# Tuning a minibinder against a DUF6516 family protein

The starting design is a 66-residue minibinder that sets a strand and a helix against its target, a bacterial DUF6516 family protein. All structures and effects here are computed predictions, untested by experiment.

Target: MSYLAGIVGKKRTQKVSKQEKRIDETLQLSGRRRGALLKEEVWFEGDRVVKYSLAYINPRICAVDNGRVLGYDNTHQYHHRHFRGNVEAIEFHGYEALVTRFERELYQLWKVEDEQKDENPNQ

Starting design: QSLSESDIGIIFRSNVEGSETRITSISDIKEQMEELRKKGLGRLHIRVLARLLKEAEEEAAEEEEQ

In silico complex, binder last:
């Protein structure tokens, strides 16, 4: 039955982690995507991303979820994807991989949106 | 009003820095991308600005060929 003094000392100095919102950025789009927004919010503890929110918002083409066409966030203690009001849990493989996934999906959405306008210009 | 024709009217905002940048030209897109690169971080908006720059350059080239 052994006691480790080092463990006791570490418990005495425990603090609540400092969560800092270091990115809170919006890109307001124009032209073909007028009225749409891209938002990125990221919270850090030290160099580690602990909370995030990515969103593509376009009220002209999405009437639900306050216009959020595509989004990712980890609120409510799990990683999830929003797509036109539908919510699904996702596997998280790091924030940089998630940004890449969001970017890829965004461009595919834009491609479809642009093709629909070209095919039906008089709508 | 009539900003929709070939007009680059992008607005970049940072609530952390309390700043707003209006991006109205291909040159402005390049300048904003350079500012973000100086921070040394691969963020969403530098990636998207690069895509929007390519789109704007392609549109300008197509208009010249007409």
């Amino acid at each position: 039955m052994s006691y480790l003094a080092g463990i006791v000392g570490k418990k005495r100095t425990q603090k609540v982690s400092k969560q800092e919102k270091r990115i809170d950025e919006t890109l307001q789009l124009s032209g073909r995507r007028r009225g749409a927004l891209l938002k990125e919010e990221v919270w850090f503890e030290g160099d580690r991303v602990v909370k995030y929110s990515l969103a593509y918002i376009n009220p002209r083409i999405c009437a639900v979820d306050n216009g959020r066409v595509l989004g990712y966030d980890n609120t409510h203690q799990y990683h999830h994807r929003h797509f036109r009001g539908n919510v699904e849990a996702i596997e998280f493989h790091g924030y940089e991989a998630l940004v890449t996934r969001f970017e890829r999906e965004l461009y595919q959405l834009w491609k479809v949106e642009d093709e629909q306008k070209d095919e039906n210009p008089n709508q | 009003q009539s900003l929709s024709e070939s007009d680059i009217g992008i607005i970049f905002r940072s609530n952390v820095e309390g700043s707003e940048t209006r991006i109205t030209s291909i040159s402005d897109i390049k300048e904003q991308m350079e500012e973000l690169r100086k921070k040394g971080l691969g963020r969403l908006h530098i990636r998207v600005l690069a895509r929007l720059l390519k789109e704007a350059e392609e549109e300008a080239a197509e208009e010249e060929e007409q």

Binder I11, R13 and N15, in the first strand and the following loop, pair backbone to backbone with target Q28, T26 and D24. From the binder's second helix, L44 and H45 rest on the target's strands, while R47 reaches the acidic E96 and E103 on its helical surface.

Each round swaps binder residues in the working design, the best one so far.

## Round 1: N15->D and R47->K

Problem: What happens when a loop amide becomes an acid and a helix arginine becomes lysine?

Solution: Predicted binding is essentially unchanged, and neither swap is kept. D15 preserves the backbone pairing with target D24 despite their like charges. K47 retains the salt bridge to target E103 but lets go of E96 and T100, suggesting those links are dispensable.

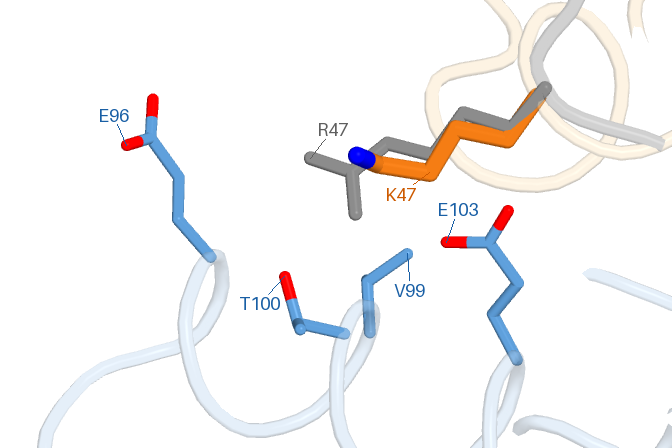
R47->K near target E96, T100 and E103, with the old side chain gray, the new one orange and target residues blue. In every panel, a dashed line is a polar contact in that particular model; the description keeps to bonds found in a majority of the models.

## Round 2: H45->R

Problem: How does arginine compare with histidine in the second helix?

Solution: Predicted affinity falls, so H45 stays. Histidine lies against target E25, T26, L27 and L38 and hydrogen-bonds to the E25 backbone. Arginine offers only a salt bridge to E25, which apparently cannot replace the ring's broad packing.

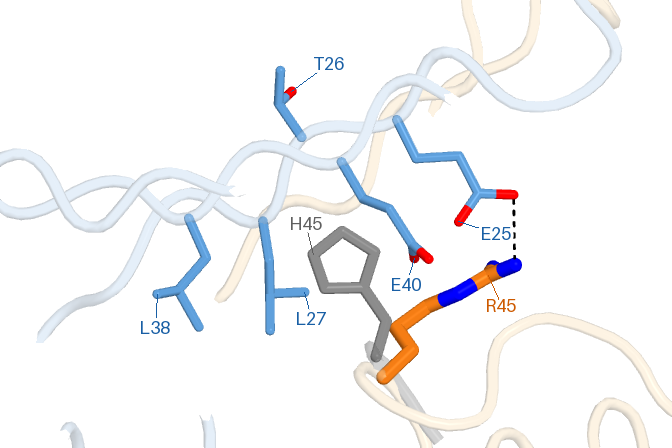
H45->R beside target E25, T26, L27 and L38.

## Round 3: N15->Y

Problem: What does tyrosine do in the loop after the strand?

Solution: The predicted effect is strongly negative, and the swap is dropped. N15 hydrogen-bonds to target D24 and nestles against it. A bulky ring may not fit there, but the variant cannot be placed reliably, so the cause is uncertain.

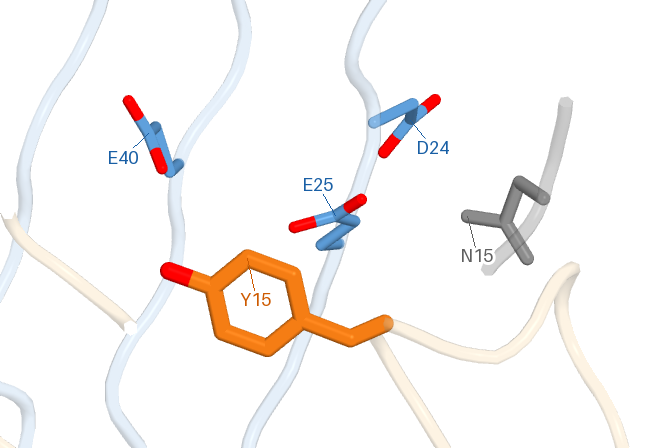
N15->Y laid onto the earlier pose, near target D24, E25 and E40.

## Round 4: I10->L

Problem: Does moving a side-chain branch in the strand matter?

Solution: Predicted binding is improved, and L10 enters the working design. Its packing shifts from target L27 to L29, which leucine's shape may reach more comfortably. The gain comes despite losses elsewhere, including binder E55's salt bridge to target R33.

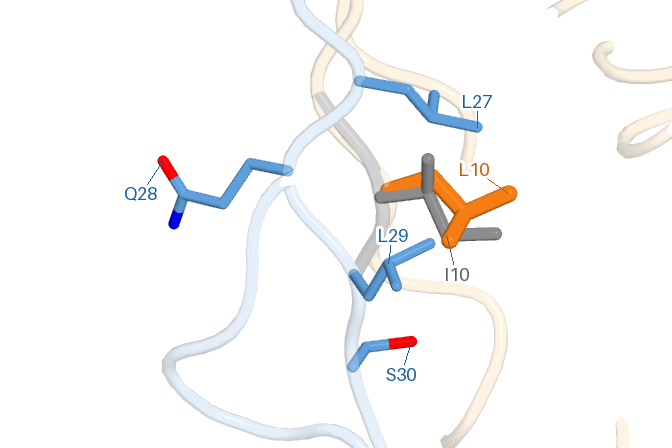
I10->L alongside target L27, Q28, L29 and S30.

## Round 5: L44->F and L49->F

Problem: What follows when two helix leucines turn aromatic?

Solution: The pair is expected to reduce affinity and is set aside. F44 adds target L38 and L106 to its neighbours, and F49 still meets target L27. However, binder H45 loses target T26, and binder R47 loses V99 and T100, so the added bulk may unsettle the helix.

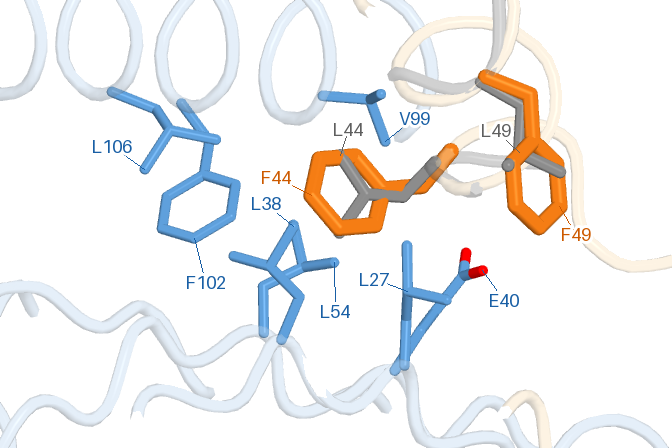
L44->F and L49->F among target L27, L38, F102 and L106.

## Round 6: L44->F

Problem: What does phenylalanine at 44 do alone?

Solution: Predicted affinity holds about level, and L44 remains. The ring again extends leucine's largely hydrophobic patch to target L38 and L106, without evident benefit. This points to L49->F, alone or in combination, as the previous round's liability.

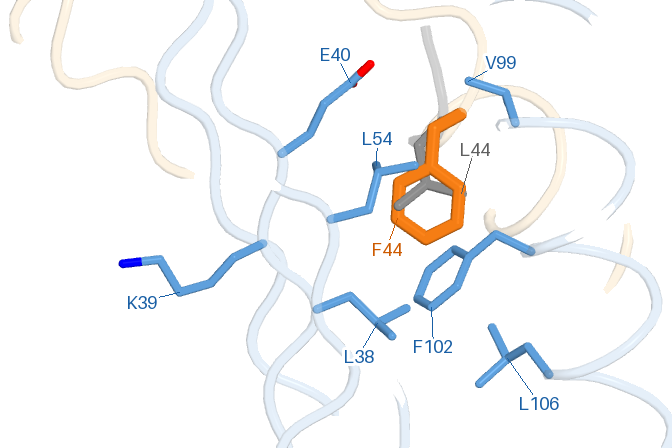
L44->F amid target L38, L54, V99, F102 and L106.

## Round 7: V16->T

Problem: How does a hydroxyl fare in place of a loop methyl group?

Solution: The predicted effect is neutral, so V16 stays. Valine touches target R22, I23 and D24, whereas threonine keeps only R22. The lost packing seems to count for little.

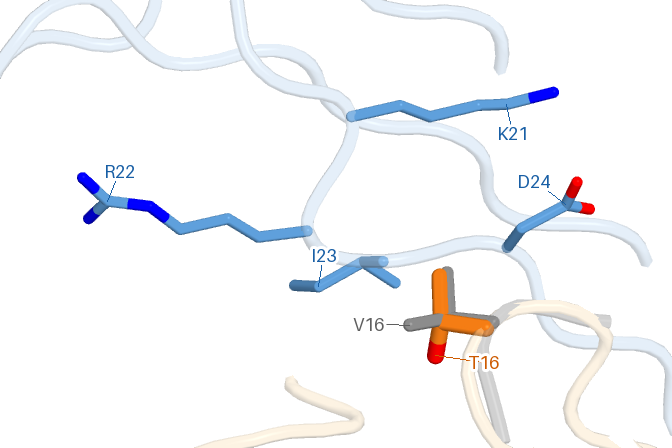
V16->T next to target K21, R22, I23 and D24.

## Round 8: V16->I and L44->E

Problem: What comes of a larger loop residue together with an acid in the helix?

Solution: Predicted affinity falls sharply, and both swaps are discarded. No dependable bound arrangement emerges. Glutamate would put a charge where L44 meets target L54, V99, F102 and the acidic E40. That is a plausible cause, although V16->I is not tested separately.

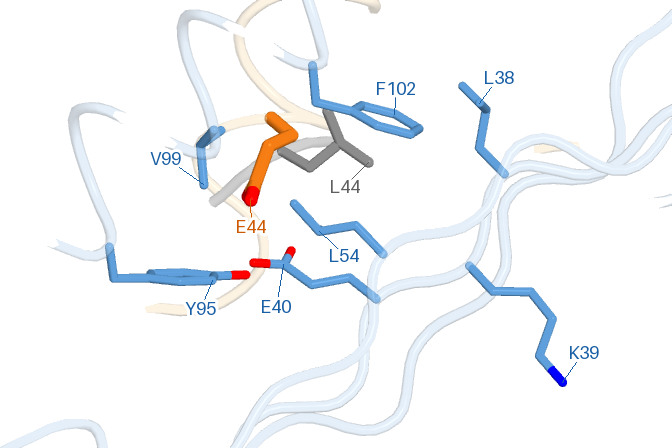
L44->E overlaid on the earlier pose, with target E40, L54, V99 and F102.

## Round 9: V16->Q

Problem: What does a longer, polar side chain bring to this loop?

Solution: Predicted binding barely moves, and the working design stands. Glutamine keeps valine's packing and adds hydrogen bonds to the backbone of target K21 and R22. These may simply replace bonds to water.

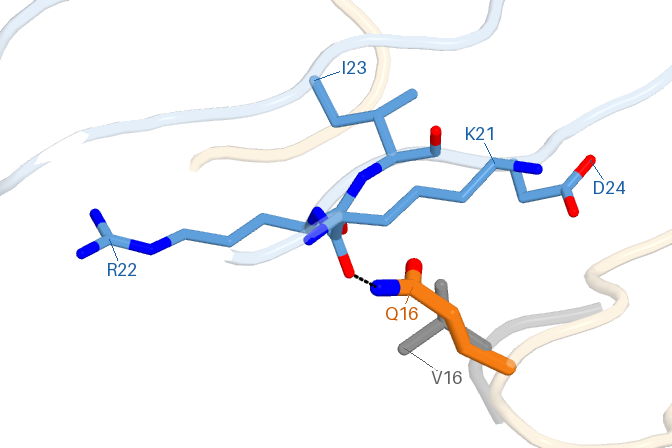
V16->Q beside target K21, R22, I23 and D24.

## Round 10: D7->E and L49->R

Problem: What if a loop acid lengthens while a helix leucine becomes arginine?

Solution: Predicted binding is greatly reduced, and neither swap survives. In the working design, D7 makes a backbone hydrogen bond with target S30, and L49 covers target L27. The variant has no trustworthy placement. Charge against that hydrophobic leucine is a reasonable suspect, but either swap could contribute.

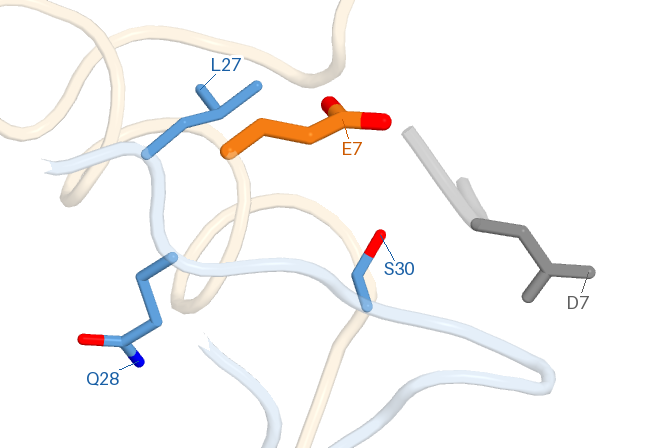
D7->E laid onto the earlier pose, near target L27, Q28 and S30.

## Round 11: L44->F and R47->Q

Problem: How does the helix respond to a ring at 44 and a neutral amide at 47?

Solution: Predicted affinity is about the same, so the pair is not adopted. F44 stays on target E40, V99 and F102. Q47 gives up the salt bridges to target E96 and E103, again suggesting that arginine is optional here.

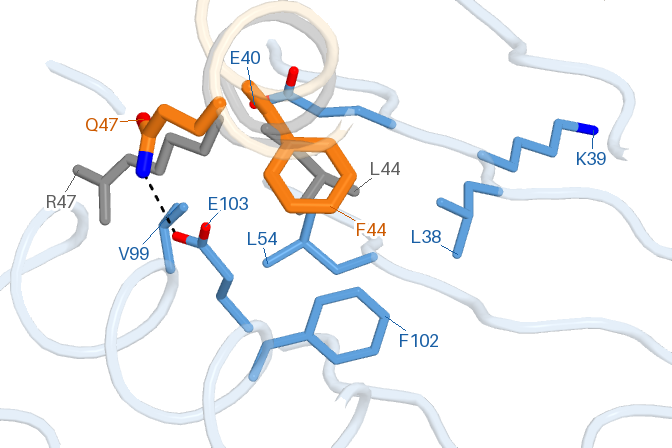
L44->F and R47->Q with target E40, V99, F102 and E103.

## Round 12: R43->I

Problem: What does a hydrophobic residue do just before the second helix?

Solution: No clear change in binding is predicted, and R43 stays. Arginine only grazes target E40, while isoleucine settles against target Y95, E96 and V99. Binder R47 loses its own contact with V99, so the changes may cancel.

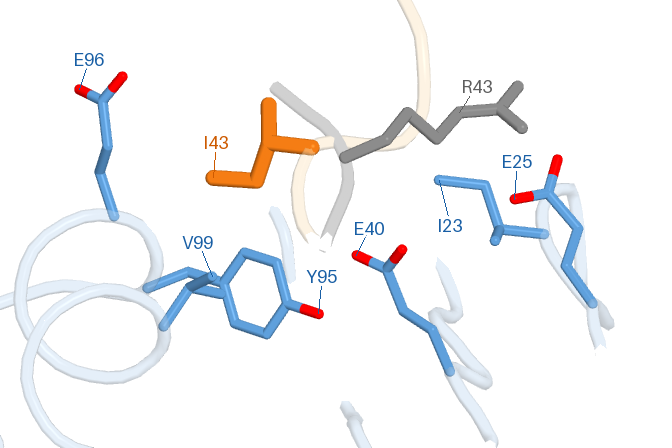
R43->I near target E40, Y95, E96 and V99.

## Round 13: F12->I and R13->N

Problem: What happens when two adjacent strand residues shrink?

Solution: The predicted effect is negative, and both are left behind. N13 preserves arginine's hydrogen bonds to target T26 and Q28. I12 loses the ring's packing on target E25 and L27, and binder L49 also slips off L27. Poorer coverage of that leucine is the likelier explanation, though neither swap is isolated.

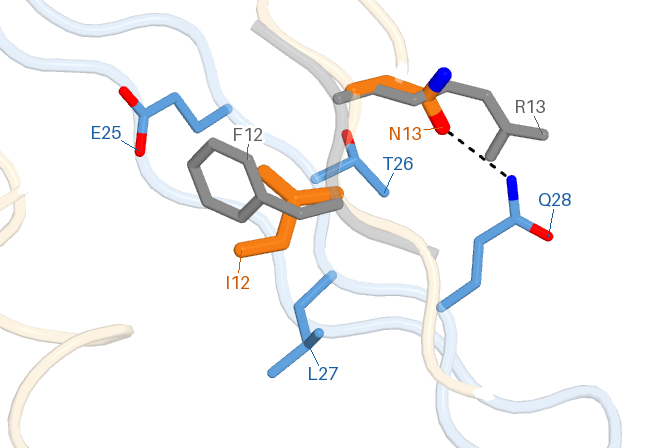
F12->I and R13->N opposite target E25, T26, L27 and Q28.

## Round 14: L41->N and H45->R

Problem: How does arginine at 45 fare alongside an amide in the preceding loop?

Solution: Predicted binding is reduced, leaving the working design as it is. N41 gives up leucine's contact with target I23. R45 forms salt bridges with target E25 and E40 but abandons T26, L27 and L38. As in round 2, charge pairing seems a poor substitute for packing.

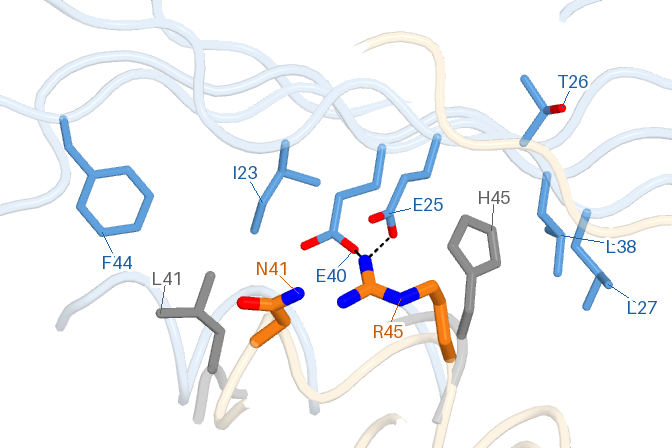
L41->N and H45->R among target I23, E25, L27, L38 and E40.

## Round 15: R13->Y and L49->V

Problem: What results from tyrosine in the strand and valine in the helix?

Solution: The pair is expected to reduce affinity substantially and is dropped. Y13 keeps the backbone pairing with target T26 but loses the hydrogen bond to Q28. V49 still touches target L27, although binder F12 no longer does. These modest shifts do not fully explain so large an effect.

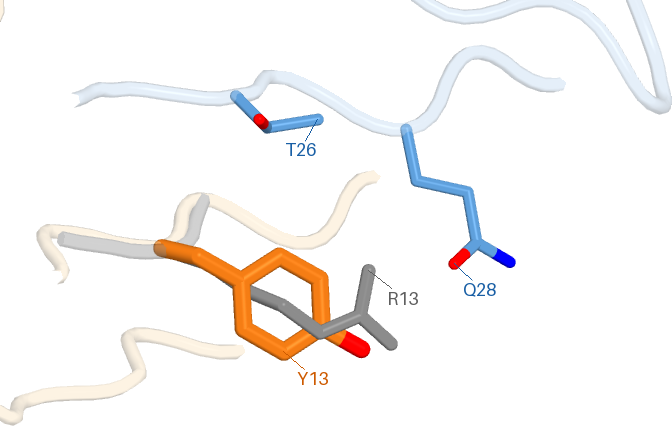
R13->Y beside target T26 and Q28.

## Round 16: S2->N

Problem: Does asparagine near the binder's N-terminus make a difference?

Solution: Predicted binding is effectively unchanged, and S2 remains. Neither residue makes lasting contact with the target.

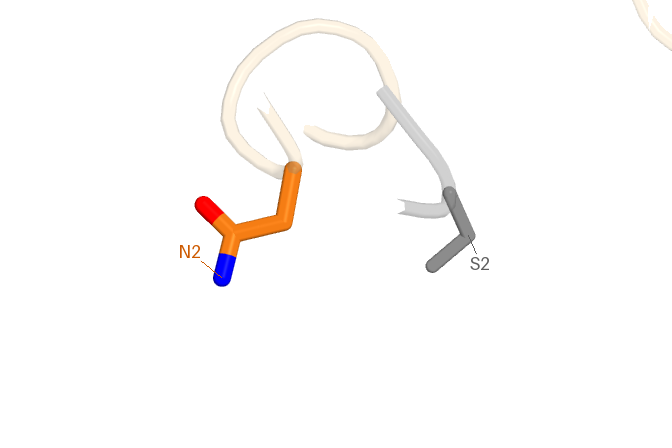
S2->N with the old binder laid onto the new pose and no target residue close enough to draw.

## Round 17: H45->F and R47->D

Problem: What do a nonpolar ring and a charge reversal do together in the helix?

Solution: Predicted affinity rises, and both swaps join the working design. F45 loses histidine's hydrogen bond but keeps its packing and extends it to target K39 and E40. D47 sits near the like-charged target E103, while binder R43 now engages target E96, V99 and T100, former partners of R47. Broader ring packing and this handover may explain the gain, but neither swap can be credited alone.

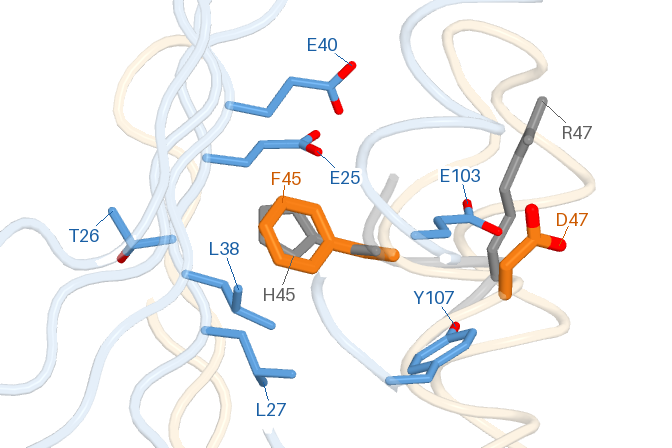
H45->F and R47->D with target E25, L27, L38, E40, E103 and Y107.

## What this target wants

The best design overall carries I10->L, H45->F and R47->D. Its predicted binding is improved over the start, and its interface is modelled with confidence.

Final design: QSLSESDIGLIFRSNVEGSETRITSISDIKEQMEELRKKGLGRLFIDVLARLLKEAEEEAAEEEEQ

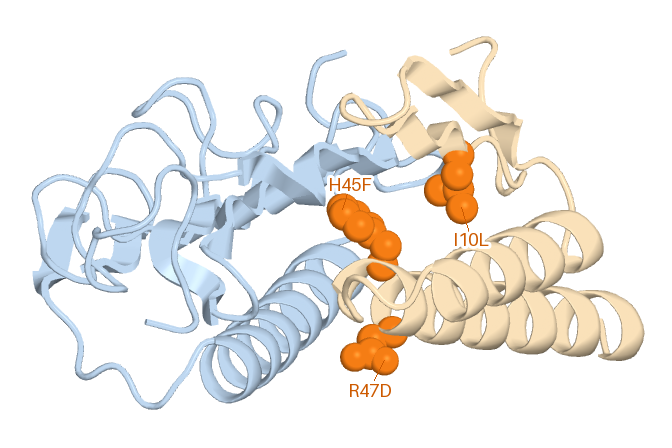
The final complex, with the target pale blue, the binder pale orange and side chains that differ from the start as orange spheres.

The predictions favor a binder whose positions 11, 13 and 15 pair with the backbone of target Q28, T26 and D24. Along that stretch, they favor leucine at 10 to reach target L29, a compact polar residue at 15, and probably phenylalanine at 12 over target L27.

In the binder's helix, they favor leucine or phenylalanine at 44, a flat ring at 45 and, judging only from paired swaps, leucine at 49. Position 47 accepts varied polar residues, and in the final design binder R43 supplies the salt bridges to target E96 and E103. Binder positions 2, 16 and 43 tolerate the single swaps tried.

The predictions argue against tyrosine at 15, arginine at 45 and, less certainly, charge at 44 or 49. On this surface, well-fitted packing appears to matter more than added salt bridges or hydrogen bonds.